Side-chain swaps in a minibinder for a 2'-5' RNA ligase family protein

The binder covered a mixed surface of strands, loops and short helical stretches on its target, a 2'-5' RNA ligase family protein from Thermotogae. All structures and outcomes here were computed rather than measured, with each effect resting on a model's assessment of the predicted interface.

Target sequence: MKALVTLLPDRISEMVHLIWHELERDFNFRSVLVTPYPHFTYCVVEDSTEGLYEKIEATIESVDPFTVRTEYLGVFSGESPVVYIGIARIPELSRFHDALWRRFFGPERDAQDLYGIAHWIPHITLIFGRDLNRENFCPAMERLVFRDFHREFEVNNLAILSGSLEGGIEIEKIFYFRGKHTPDR

Starting binder sequence: SDREEKRRLRRALKKLFEKAGMTEEDAEEMEREHGVSDFLDEDNDDATVEQLQRALKGFLARAMR

Modelled complex:
């Protein structure tokens, strides 16, 4: 499988990396480091998806970079809770997600997939899997809940994360939106 | 072949579990969830390619979320 994501700009990525490493150091939370690239996910597609690159290129060819905001610390509840930084679903972000989703999926999937238009909650994962449990939940939340997570940043890319044959997750390709990005110096 | 594919899938799962810091107890619970005892054992022929693929896909989906 492959995830279609936005990779975070350096300033936000540095903040997320610092939080991840603090949680690893003090709580031994390591599951999130399996995917060591700060991101948020729009959808997941099969490895065998026909025309993946062409569909992405067609979606982004008319898209200018746009600003989004992280707003809160959130929790997806359940047997395996997820702690995350929540992203506001502003109209530009929702329109981009809708356009991307329609390239790969029909309306029948909209309400049945967690990435579907009816369910999608954009977020940056901090803790997931078996790292969080009843003994460490309160200390972990106390560590995080009083921080200021409000940030604004530019979304300028769509990237593919893929599972590697070596047992990891890799950035397969980054597609930049139209318009000027900072060139390498 | 199925045997070569199982070996590749088991290596991938073991690497992901190590990176995640999963204990043996956590790995055993995942084996129970997928209905195959000792599916990461390279000598275990009871696990199918499909079972190992489902376990890998499930883990990757959570990791990419």
């Amino acid at each position: 499988m492959k995830a279609l994501v936005t990779l975070l700009p350096d300033r936000i990525s540095e903040m997320v990396h610092l939080i991840w490493h603090e949680l690893e150091r003090d709580f031994n939370f390591r599951s999130v480091l399996v995917t060591p690239y700060p991101h948020f996910t729009y959808c997941v597609v099969e490895d065998s998806t026909e025309g993946l690159y062409e569909k992405i290129e067609a979606t982004i060819e008319s898209v200018d970079p746009f600003t989004v905001r992280t707003e809160y610390l959130g929790v997806f509840s359940g047997e395996s809770p997820v702690v995350y930084i929540g992203i506001a679903r502003i109209p530009e972000l929702s329109r981009f997600h809708d356009a991307l989703w329609r390239r790969f999926f029909g309306p029948e999937r909209d309400a049945q997939d967690l990435y579907g238009i009816a369910h999608w909650i954009p977020h940056i994962t901090l803790i997931f899997g078996r790292d969080l449990n009843r003994e460490n939940f309160c200390p972990a939340m106390e560590r995080l809940v009083f921080r200021d997570f409000h940030r604004e940043f530019e979304v300028n890319n769509l990237a593919i994360l893929s599972g590697s044959l070596e047992g990891g997750i890799e950035i397969e390709k980054i597609f930049y939106f139209r318009g000027k990005h900072t060139p390498d110096r | 072949s199925d045997r070569e594919e199982k070996r590749r899938l088991r290596r991938a799962l073991k690497k992901l579990f190590e990176k995640a810091g999963m204990t043996e107890e956590d790995a055993e619970e995942m084996e129970r969830e997928h209905g195959v005892s000792d599916f990461l054992d390279e000598d275990n022929d009871d696990a199918t390619v499909e079972q190992l693929q489902r376990a890998l896909k499930g883990f990757l989906a959570r990791a990419m979320r």

The binder had 65 residues and three helices. Each step made swaps in the reference, the best design up to that point, and was compared with it.

1. The R3K/L16Y variant, altered in helix 1, performed better in prediction than the starting design and became the reference. Position 3 had no steady target contact with either side chain. L16 had rested on target G167, whereas Y16 spread across target V34, G167, G168 and I169 and hydrogen-bonded to the backbone of S164 and G168. Glycines leave backbone exposed, which suits a flat ring with a polar tip, so tyrosine was the likelier contributor.

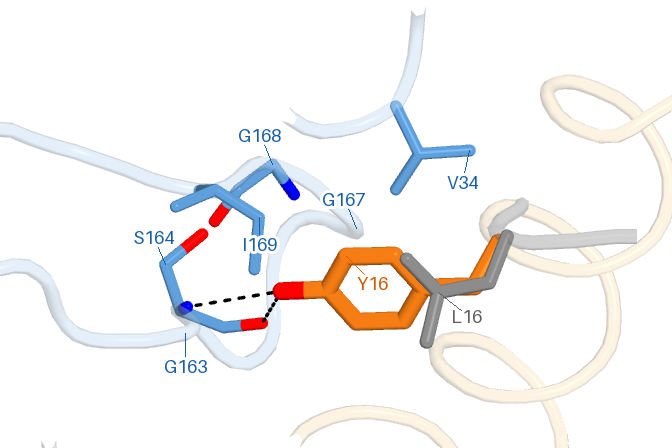
L16Y beside target V34, S164 and G167 to I169, with the old side chain gray, the new one orange and target residues blue. Each close-up shows one of several predicted models, with close polar atoms joined by dashes; the text counts only contacts that most of the models share.

2. With E18D/R62Q, predicted binding moved upward, and both swaps were kept. Position 18, in helix 1, only grazed target R30 before and after. Position 62, in helix 3, stayed against target F128. Removing its positive charge may have eased the approach to target R130, which binder M22 now touched. The binder's terminal R65 also gained contacts with target T125 and F128.

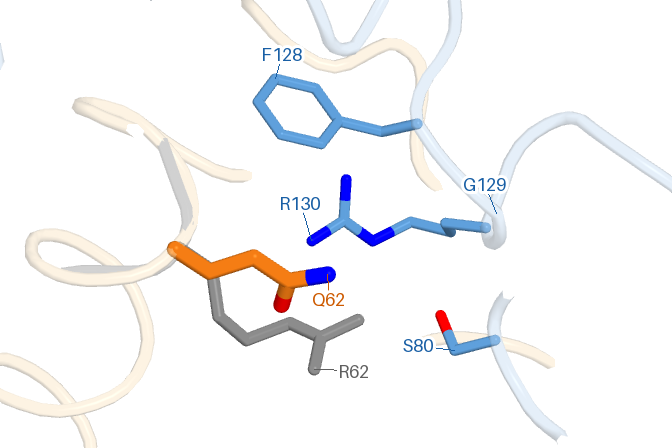
R62Q with target S80, F128, G129 and R130.

3. One would expect A20P/A61I to bind far more weakly than the reference. The variant could not be placed on the target with confidence, so no new contacts could be read. A20, in helix 1, had lain lightly against target R30, S31, V34, R130 and D131, and A61, in helix 3, near target M1 and Y115. Proline may have distorted its helix, or isoleucine may have lacked room.

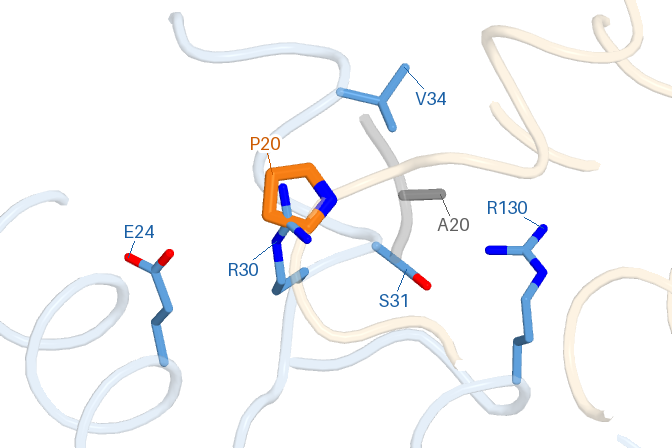
A20P laid onto the earlier design's pose, near target R30, S31, V34 and R130.

4. A20E/K57R seemed to hurt predicted binding badly. E20 pressed against target S31 and V34 and formed a salt bridge with R130, but binder F59 and A63 both lost target V34. In helix 3, K57 had lain on target M1 and paired with E46; R57 lost that salt bridge and only brushed M1. The new contacts may have come at the expense of the seating of helix 3.

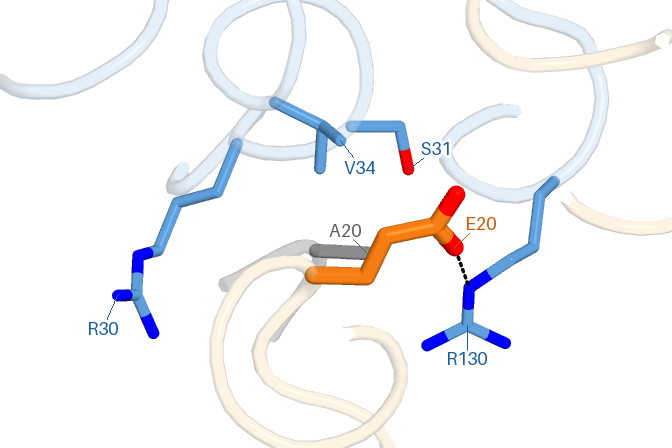
A20E with target R30, S31, V34 and R130.

5. For A20M/M22F, the modelled strength of binding shrank sharply. F22, in the loop after helix 1, lay against target R130 as methionine had. M20 reached target S31 and V34, and again binder F59 and A63 lost V34. Seeing this with an uncharged side chain suggested that size was the difficulty at position 20.

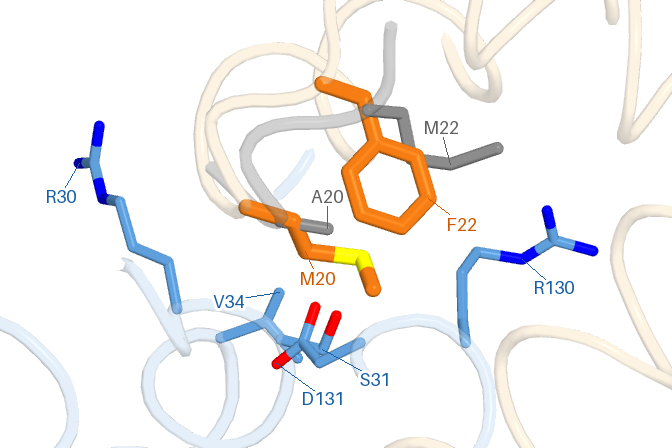
A20M/M22F with target R30, S31, V34, R130 and D131.

6. The R8Q/A20R variant performed far worse than the reference in prediction. Position 8, in helix 1, lost a faint contact with target L165. R20 hydrogen-bonded to target S31 and leaned on V34, but put its positive charge beside target R130, while binder A63 lost V34. Acidic, neutral and basic replacements for A20 had now all accompanied large losses, pointing to crowding, although each came with a second swap.

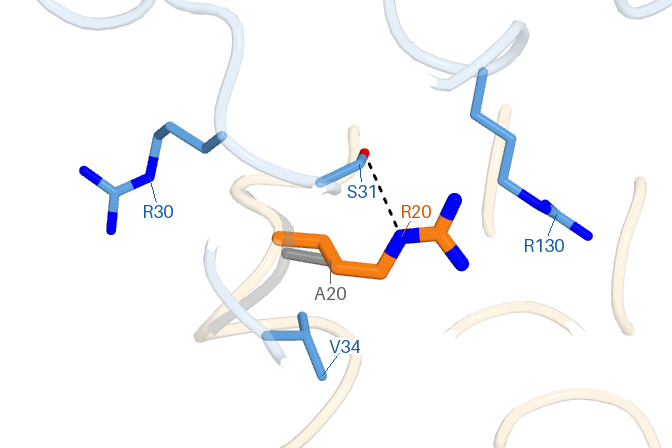
A20R with target R30, S31, V34 and R130.

7. For M22N/F59I, the predicted direction was downward. N22 hydrogen-bonded to target R130 where methionine had lain against it. In helix 3, I59 lost the contact that phenylalanine had made with target V34. A hydrogen bond at an exposed site competes with water, and may have been poor payment for the lost nonpolar contact.

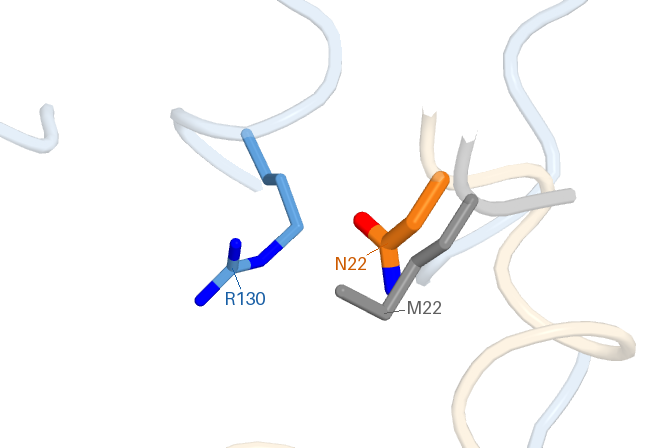
M22N with target R130.

8. R8W/Y16Q would be expected to bind much more weakly, and the model found no reliable placement for it. R8 had scarcely reached target L165, while Y16 had covered much of the S164 to I169 stretch. Glutamine can form hydrogen bonds but offers no broad ring, which plausibly mattered, though the bulky tryptophan could also have interfered.

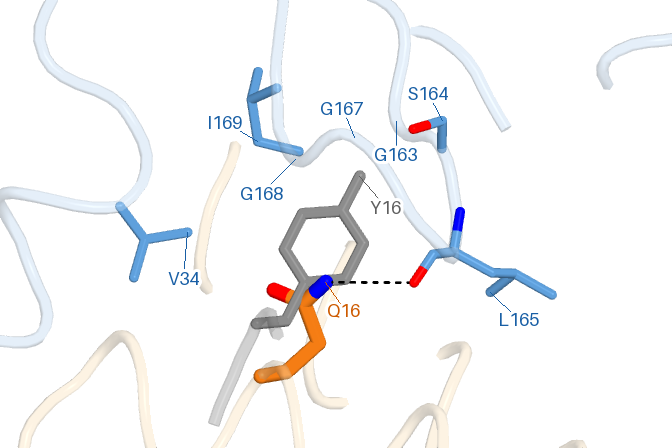
Y16Q with target V34, G163 to L165 and G167 to I169.

9. A12G/A63V appeared to weaken modelled binding. In helix 1, G12 retained only a trace of alanine's contact with target L165. In helix 3, V63 kept both the contact with target V34 and the backbone hydrogen bond to T35. Glycine and valine both favor helices less than alanine does, so either could have added a cost that contacts would not show.

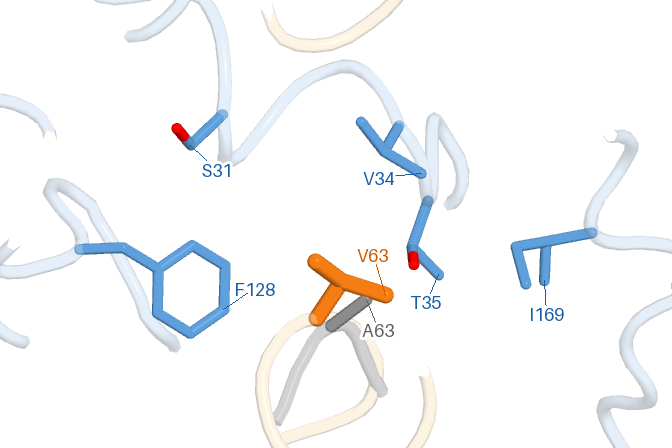
A63V with target S31, V34, T35, F128 and I169.

10. Predicted binding strength fell with R8M/F59L. M8 settled onto target L165, which arginine had only skimmed, but L59 lost target V34, and binder M64 lost target L161. Both aliphatic replacements for F59 had now missed V34, suggesting that the ring supplied the necessary reach.

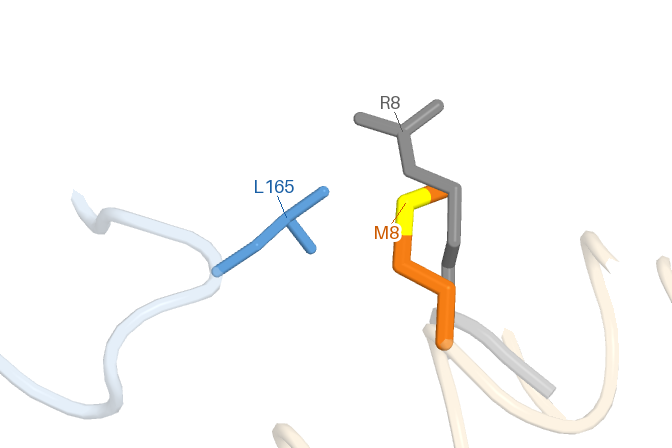
R8M with target L165.

11. Against the target, M22W/A63G was predicted to perform far worse than the reference. W22 left target R130 and hydrogen-bonded to S31 instead. G63 kept the backbone hydrogen bond to target T35 but had no methyl group to lay against V34. Binder M64 and R65 lost target L161 and F128, respectively, hinting at a less snug fit of the binder's end.

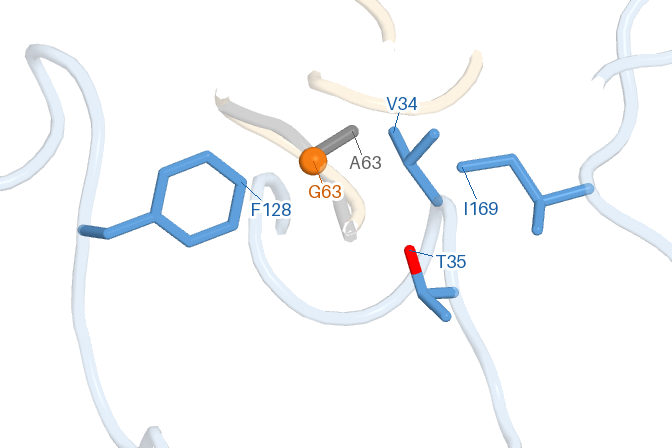
A63G with target V34, T35, F128 and I169.

12. Y16L/M22A sent predicted binding steeply downward. L16 touched target G167 and G168 but gave up V34, I169 and the hydrogen bonds to the target backbone, which a leucine side chain cannot make. A22 no longer reached target R130. Both swaps removed contacts, so their shares of the loss could not be separated.

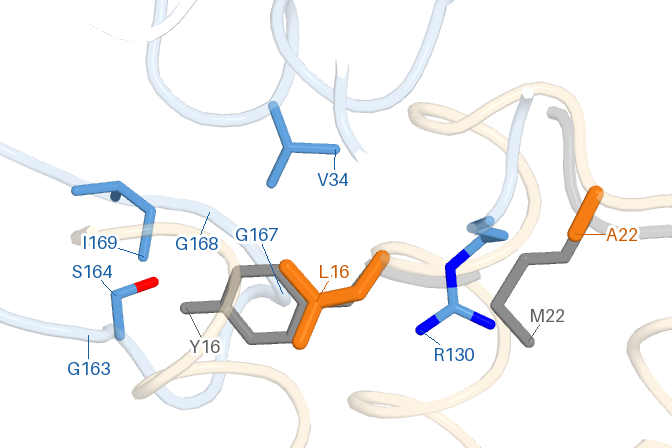
Y16L/M22A with target V34, R130, S164 and G167 to I169.

13. One would expect E31G/A55V to bind more tightly than the reference, which it replaced. Neither binder position 31, in helix 2, nor 55, in helix 3, touched the target steadily before or after. Binder D26 lost its contact with target R130. The contacts did not explain the gain; a change in how the helices sat together was one possibility.

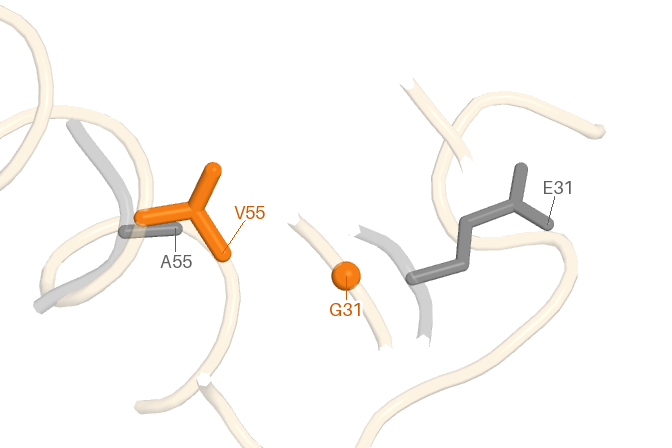
E31G/A55V, with no target residue close enough to be drawn.

14. L9I/L56M seemed to make little difference to predicted binding, and the reference stayed. Position 9, in helix 1, and position 56, in helix 3, each lay at the fringe of target L165 before and after. Such marginal sites apparently tolerated one medium-sized hydrophobic side chain in place of another.

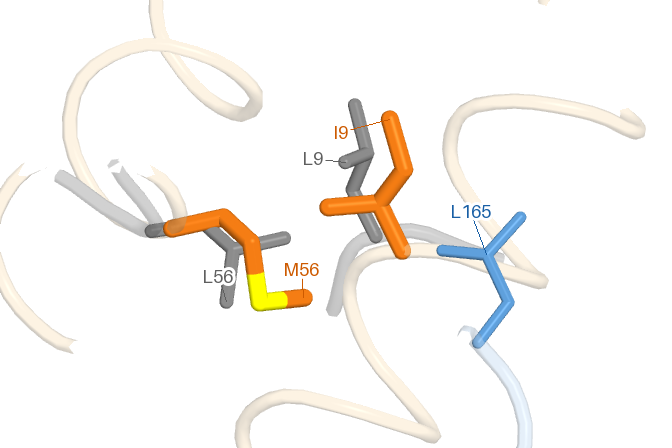
L9I/L56M with target L165.

15. For Y16M/Q62E, the computed strength of binding declined. M16 kept target G167 but lost G168, I169 and tyrosine's hydrogen bonds to the target backbone. E62 stayed on target F128 and turned the hydrogen bond that Q62 now made with R130 into a salt bridge. That charge pairing looked favorable, so losing the tyrosine was the more probable cause.

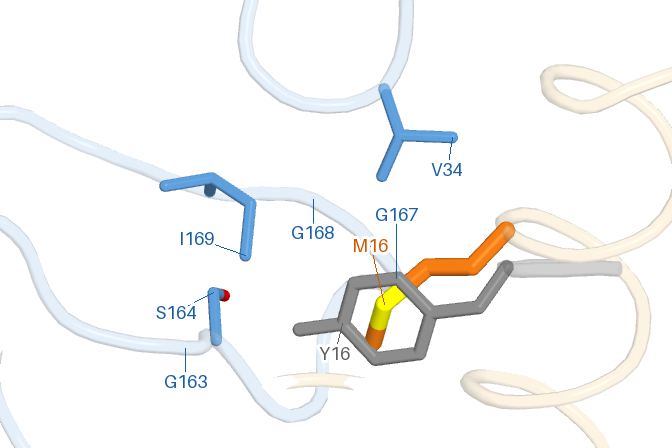
Y16M with target V34, G163, S164 and G167 to I169.

The best design was the one from step 13, carrying R3K/L16Y/E18D/E31G/A55V/R62Q. It was predicted to bind far better than the start, with a confidently modelled interface.

Final binder sequence: SDKEEKRRLRRALKKYFDKAGMTEEDAEEMGREHGVSDFLDEDNDDATVEQLQRVLKGFLAQAMR

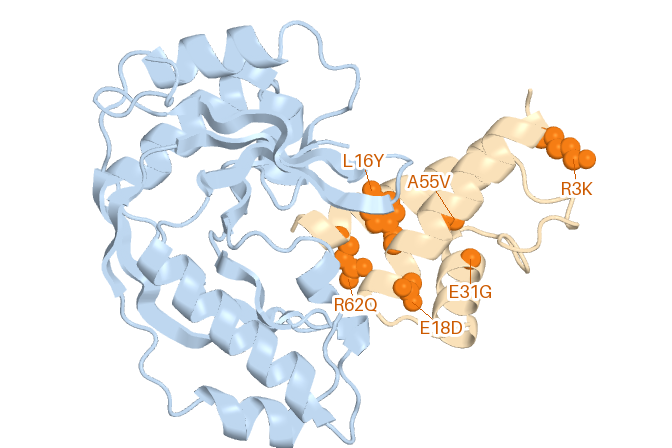
The final complex, with the target pale blue, the binder pale orange and side chains that differ from the start as orange spheres.

The predictions favored tyrosine at binder position 16, covering target G167 to I169 and bonding to the backbone of S164 and G168. They also favored F59 and A63 against target V34, a small alanine at 20, and M22 along target R130. Binder A12 met target L165, Q62 met target F128 and R130, and K57 paired with target E46. Binder M64 lay among target M1, K2, A3, L161 and I169, with backbone hydrogen bonds to H39 and T41, and R65 rested on target F76 and F128; neither binder residue was varied.

Because swaps always came in pairs, these preferences remain inferences. The predictions argued against bulk or proline at binder position 20, glycine at 12 or 63, and giving up the rings at 16 and 59. They also gave no support for trading established contacts for a new salt bridge or hydrogen bond to target R130.